Q: The target is SufU, a zinc-dependent sulfurtransferase from Bacillus subtilis: MSFNANLDTLYRQVIMDHYKNPRNKGVLNDSIVVDMNNPTCGDRIRLTMKLDGDIVEDAKFEGEGCSISMASASMMTQAIKGKDIETALSMSKIFSDMMQGKEYDDSIDLGDIEALQGVSKFPARIKCATLSWKALEKGVAKEEGGN

The starting design is a 94-residue minibinder: SERRRRYREAYEKYRDRYYRYARRIERGFVSFSRFKTAMLQIVDAEGDKEAKDIIYEMLFDFENYYLEYLEETGREGLSFEELLDLLEEYIDSL

Folding the sequences together gives this model.
Amino acid sequence: MSFNANLDTLYRQVIMDHYKNPRNKGVLNDSIVVDMNNPTCGDRIRLTMKLDGDIVEDAKFEGEGCSISMASASMMTQAIKGKDIETALSMSKIFSDMMQGKEYDDSIDLGDIEALQGVSKFPARIKCATLSWKALEKGVAKEEGGN
Amino acid sequence: SERRRRYREAYEKYRDRYYRYARRIERGFVSFSRFKTAMLQIVDAEGDKEAKDIIYEMLFDFENYYLEYLEETGREGLSFEELLDLLEEYIDSL
């Protein structure tokens, strides 16, 4: 995949938009709380989620970090809000496959997350892109295991 | 390239201010977030909105170059002045 074609320019603009204008930035009260960090790029994220049964009712994030980690958190929270947990976790698996350069299930609409597919070519940035998704997985595991 | 010219022009307007700032602060490692904030604050103090937008875009692109540099060299971080030196190498590489 070329990062220098007109398509690469479009993906860059989507990523920059989410970084400059993050969706779902903030903290939810009385919610599932997950803190994650990535020491390589200095990323820190706090994901807060409210579930209604099996539905992700709301999700917000706070933190600081590299542009890719912040944009990924914006895209992830936008994509999972209103989805059932099974669908949200399926998106996480699809994203993991995308980051590894594997074929992935394209039947689920990833929305703006597709703009991150080129990150797979930059191993240092894969951890940045993945941080928010690991927070999602940890948050779901907390609910299933502990409350 | 057009990106190189745009970044160089905006950066050069503030280069001396950036290095003066670097000399005044601690020589220890700084986070990229703090580096970015300081560079944008210096431009913002002049009210130069056009340069601020270009510097913002430049730092967005530079971040990948910086993180690859840390991985390739095994460095844990860079000082503010070292980040400026690396940024100049990045602009020249475009």

What does the site look like?

A: SufU presents a helical stretch bearing Arg12, Ile15, Met16, Tyr19 and Lys20, alongside a surface that includes Cys41, Glu64 through Ile68, and Phe122 through Arg125. All structures and binding effects here are computed, not measured.

Q: What does Glu63Gln do in the binder's third helix?

A: The starting design, our initial parent, has no reliable placement on SufU, so Glu63 has no assignable contacts. The mutant probably ranks worse. It is equally hard to place, leaving the result unexplained, and Glu63 stays.

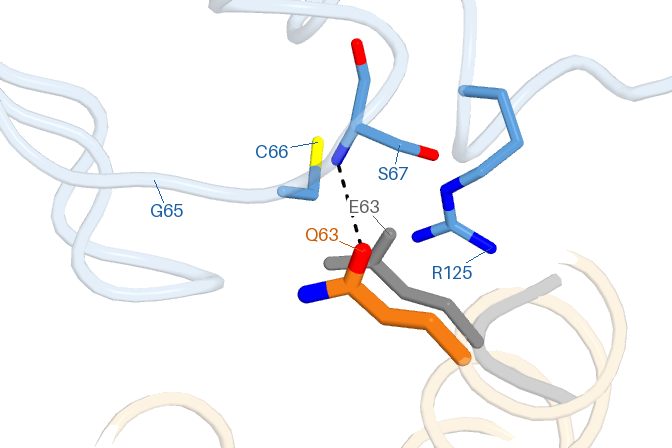
Glu63Gln, with the old side chain gray, the new one orange, and target Cys66, Ser67 and Arg125 blue. The close-ups each come from a single predicted structure, whose polar contacts are dashed; the description keeps to bonds found in a majority of the models.

Q: And Tyr56Asp with Glu57Leu, in the same helix?

A: Neither original residue has known partners. The predicted effect is probably negative, again without a trustworthy pose to explain it. The parent is unchanged.

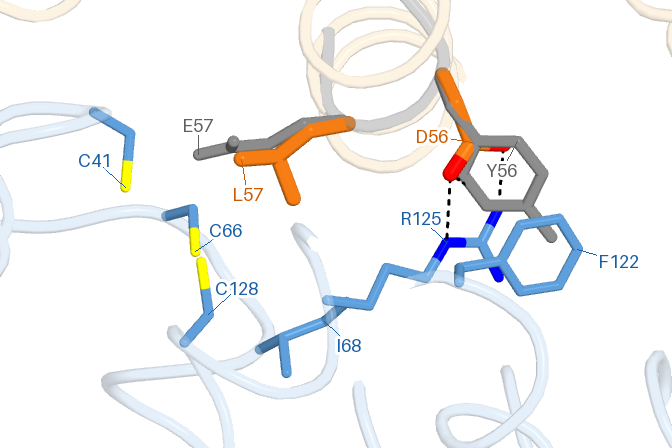
Tyr56Asp and Glu57Leu, with the old binder laid onto the new pose, near target Cys41, Phe122 and Arg125.

Q: What about Leu67Phe, farther along that helix?

A: Leu67 likewise has no assignable contacts. This mutant ranks far better and becomes the parent. The binder now adopts a defined pose, with Phe67 against target Cys41 and Arg125. The broad ring plausibly covers the sulfur and the long arginine side chain better than leucine can.

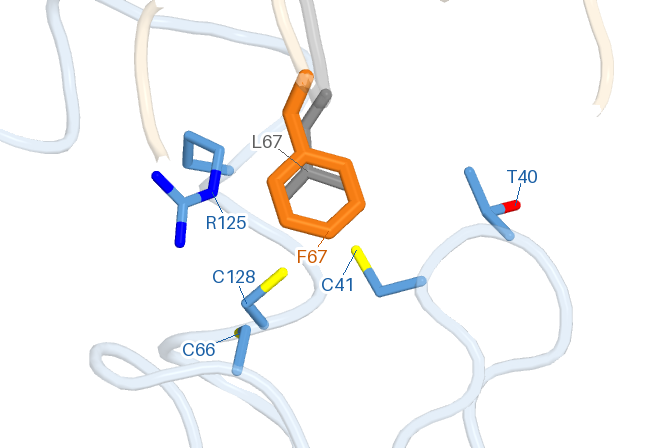
Leu67Phe beside target Cys41, Cys66 and Arg125.

Q: How do Lys36Ser and Phe60Gln fare together?

A: Binder Lys36, in helix 2, hydrogen-bonds to target Tyr19, while Phe60, in helix 3, rests against target Ile15, Met16 and Ser67. The modelled interface deteriorates sharply, and both substitutions are dropped. No dependable pose remains. Serine may be too short and glutamine too polar, but their effects cannot be separated.

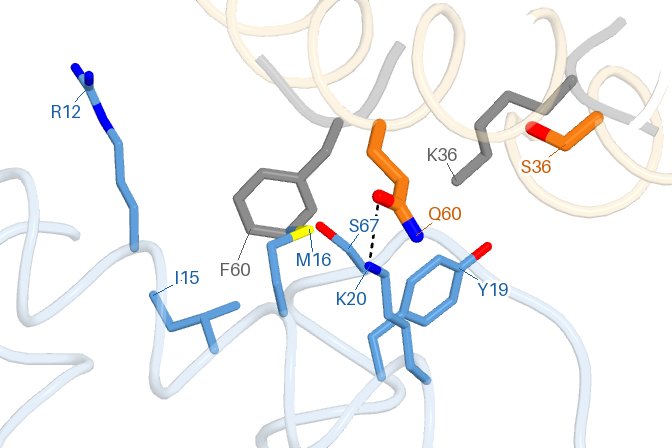
Lys36Ser and Phe60Gln near target Ile15, Met16, Tyr19 and Ser67.

Q: What happens with Ser31Phe?

A: Ser31 lies in a binder loop and makes no lasting target contact. The ranking is essentially unchanged, so the parent stays. Phe31 touches target Pro39 through Gly42, and helix 2 gains hydrogen bonds, while binder Glu71 loses target Ala124. Extra contacts evidently need not bring a predicted benefit.

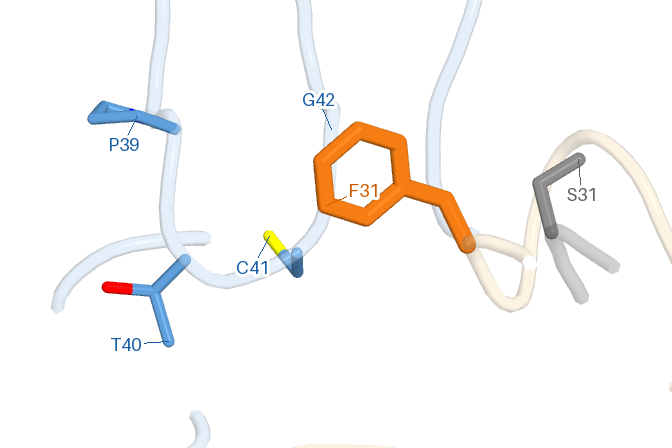
Ser31Phe beside target Pro39, Thr40, Cys41 and Gly42.

Q: And Tyr56Lys with Phe60Trp?

A: In this parent, Tyr56 lies against target Tyr19 and Lys20, and Phe60 covers the patch around target Met16. The mutant underperforms badly in silico and is set aside. Its placement becomes uncertain. Tryptophan may be too bulky, and lysine may repel target Lys20; either could be responsible.

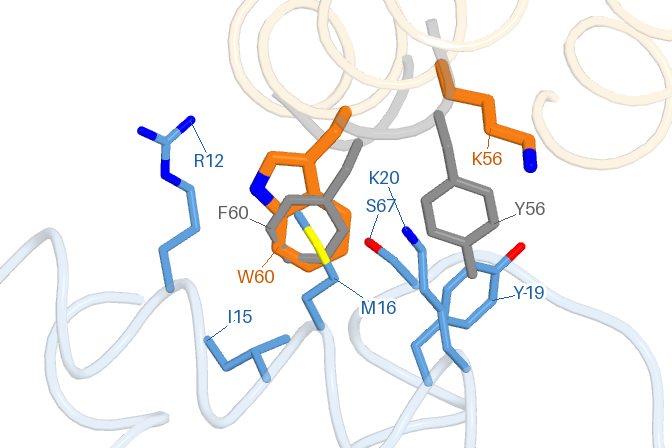
Tyr56Lys and Phe60Trp near target Ile15, Met16, Tyr19 and Lys20.

Q: What comes of Tyr56Met with Phe67Leu?

A: Tyr56 meets target Tyr19 and Lys20, and Phe67 meets target Cys41 and Arg125. The predicted effect is negative, so both rings stay. Met56 keeps the same partners, but Leu67 trades target Cys41 for Ala124, and binder Lys36 loses its hydrogen bond to target Tyr19. That fits a preference for phenylalanine at 67, though methionine may contribute.

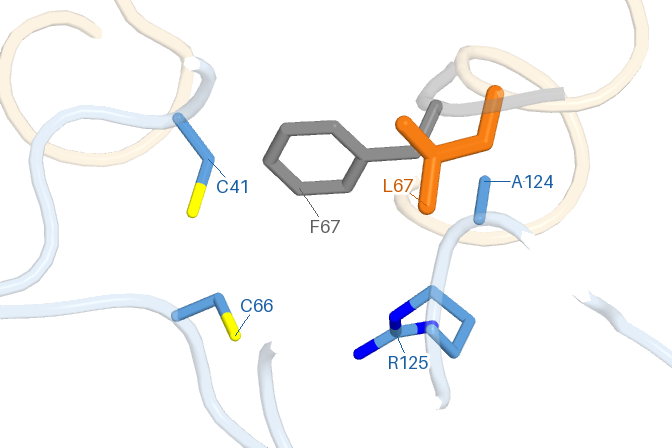
Phe67Leu near target Cys41, Ala124 and Arg125.

Q: What does Phe60Glu do on its own?

A: It replaces the ring touching target Ile15, Met16 and Ser67. The mutant ranks far worse and is discarded. The pose is no longer well defined, probably because a carboxylate is costly to bury against that largely nonpolar patch.

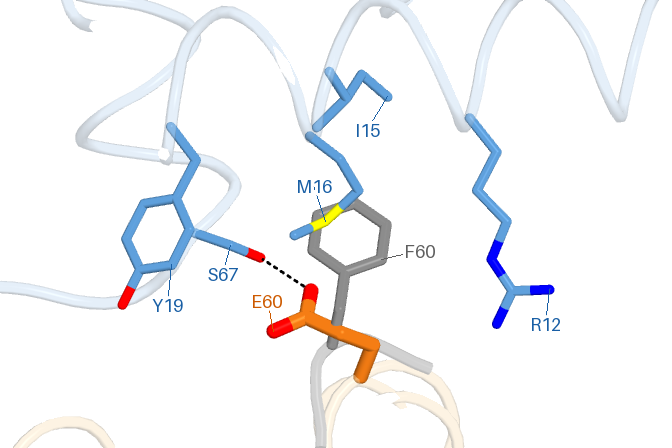
Phe60Glu facing target Ile15, Met16 and Ser67.

Q: How about Asn64Asp with Phe67Leu?

A: Asn64, in helix 3, touches target Phe122 and hydrogen-bonds to Arg125, while Phe67 leans on target Cys41 and Arg125. The modelled interface deteriorates, and the parent stands. The binder shifts: Asp64 forms a salt bridge with target Arg125 and engages Ser2 through Asn4, while Leu67 exchanges target Cys41 for Cys66. The new charge pair seemingly fails to offset the missing ring and altered pose.

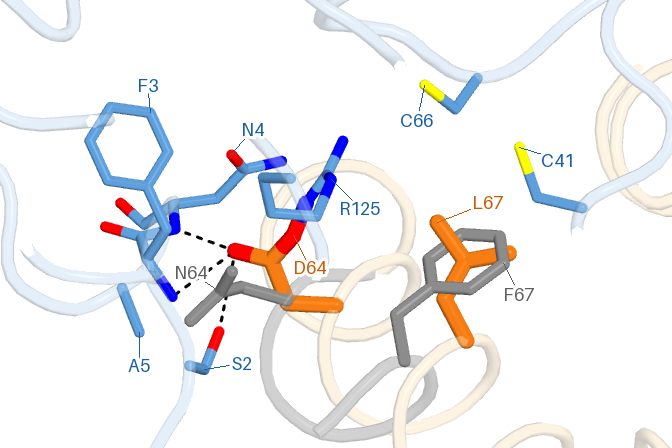
Asn64Asp and Phe67Leu among target Ser2, Phe3, Asn4, Cys66 and Arg125.

Q: And Lys36Arg with Tyr56Phe?

A: Lys36 hydrogen-bonds to target Tyr19, and Tyr56 contacts target Tyr19 and Lys20. This mutant outperforms the parent in silico and replaces it. Arg36 keeps that bond, lies along Tyr19 and also bonds to the backbone of target Gly65. Phe56 adds target Met16 to its contacts. Arginine's reach and the less polar ring could both help.

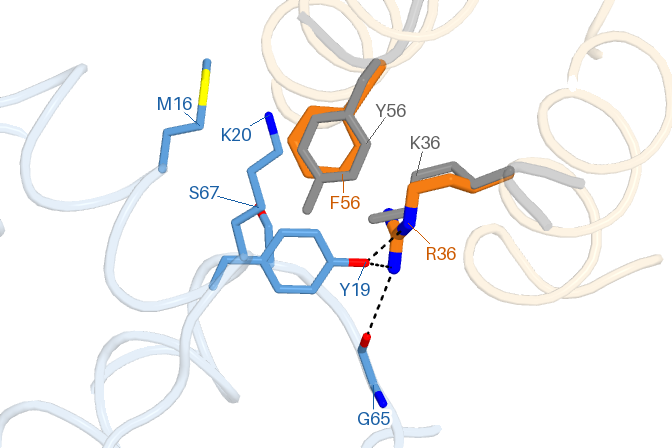
Lys36Arg and Tyr56Phe near target Met16, Tyr19, Lys20 and Gly65.

Q: What follows from Phe56Tyr with Phe80Ala?

A: Phe56 spans target Met16, Tyr19 and Lys20, whereas Phe80, in helix 4, has no consistent target partner. The mutant ranks worse and is not kept. Tyr56 loses target Met16, and binder Glu68 loses target Phe122. The hydroxyl may suit this spot less well, or removing Phe80 may loosen the binder's own fold.

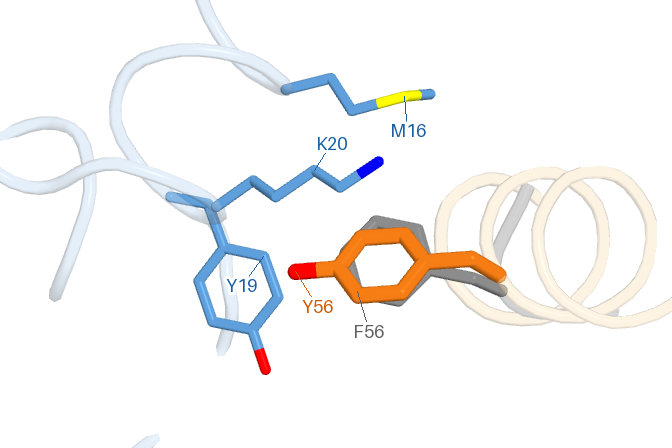
Phe56Tyr beside target Met16, Tyr19 and Lys20.

Q: What about Phe29Pro with Ser31Phe?

A: Neither binder loop residue holds a target contact. The modelled interface improves, making this the parent. Phe31 sits against target Cys41 and Gly42, and binder Arg34 gains a salt bridge to target Glu64. Pro29 has no regular partner but may stiffen the loop. Ser31Phe alone is neutral in an earlier parent, so the gain could reflect proline, the pairing or the changed background.

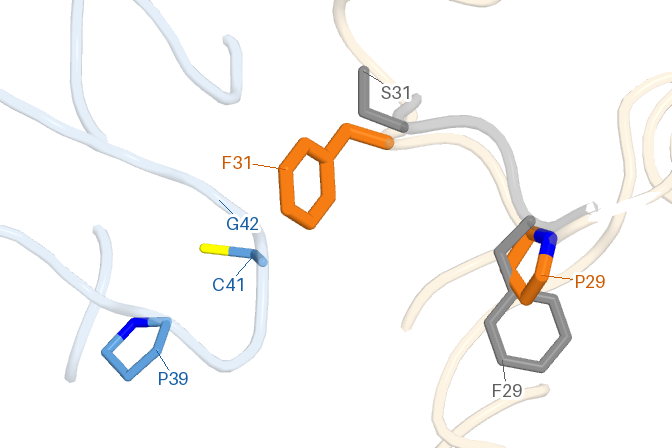
Phe29Pro and Ser31Phe with target Pro39, Cys41 and Gly42.

Q: How do Arg3Leu and Leu83Ile compare?

A: Arg3, in helix 1, and Leu83, in helix 4, lack persistent target contacts. The predicted effect is neutral, and neither substitution is retained. The replacements do not engage SufU either. Some contacts elsewhere disappear, including binder Arg34's salt bridge, without evident cost.

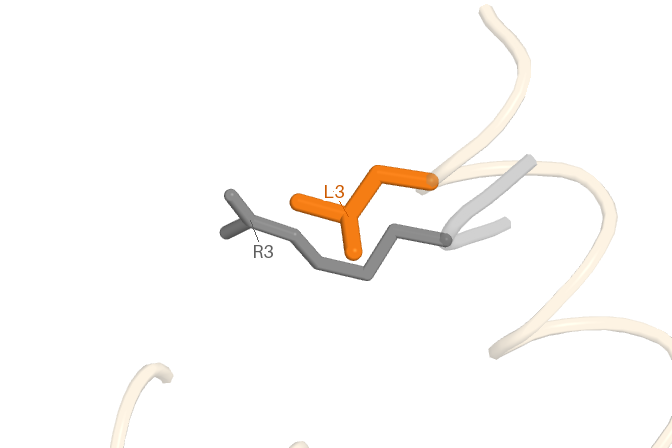
Arg3Leu, with no target residue close enough to draw.

Q: And Glu12Arg in the binder's first helix?

A: Glu12 has no stable partner on SufU. The mutant ranks about level, so the parent stays. The new arginine also finds no partner, which may explain why the charge reversal is tolerated despite some reshuffled contacts elsewhere.

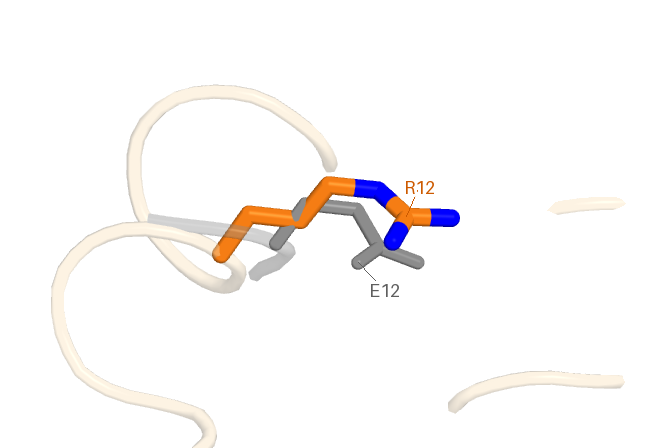
Binder Glu12Arg, with no target residue near enough to show.

Q: Which design ranks best overall?

A: The one carrying Phe29Pro, Ser31Phe, Lys36Arg, Tyr56Phe and Leu67Phe: SERRRRYREAYEKYRDRYYRYARRIERGPVFFSRFRTAMLQIVDAEGDKEAKDIIFEMLFDFENYYFEYLEETGREGLSFEELLDLLEEYIDSL

It ranks far better than the start, with moderate confidence in its predicted interface.

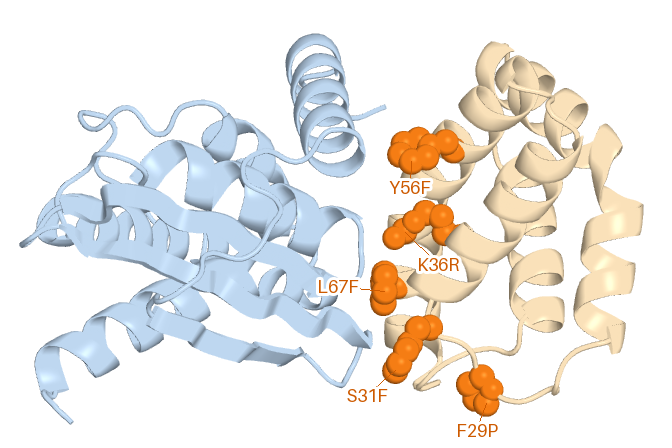
The final complex, with the target pale blue, the binder pale orange, and side chains that differ from the start as orange spheres.

Q: What does this target want from a binder?

A: The predictions favor an aromatic face on helix 3: Phe67 against target Cys41 and Arg125, Phe60 against target Ile15 and Met16, and Phe56 against target Met16, Tyr19 and Lys20. Single substitutions support Phe60 and Phe67. Support for Phe56, the long hydrogen-bonding Arg36, and the loop's Pro29 and Phe31 comes only from paired changes.

Complementary charges surround the rings in the model. Binder Asp53 pairs with target Lys20, Glu57 and Asp61 with target Arg12, and Glu63 with target Arg125, which also hydrogen-bonds to binder Asn64.

The predictions disfavor glutamate at binder position 60 and leucine at 67, and probably removing the charge at 63. Glutamine or tryptophan at 60 and charged residues at 56 also look risky, though each appears only alongside another substitution.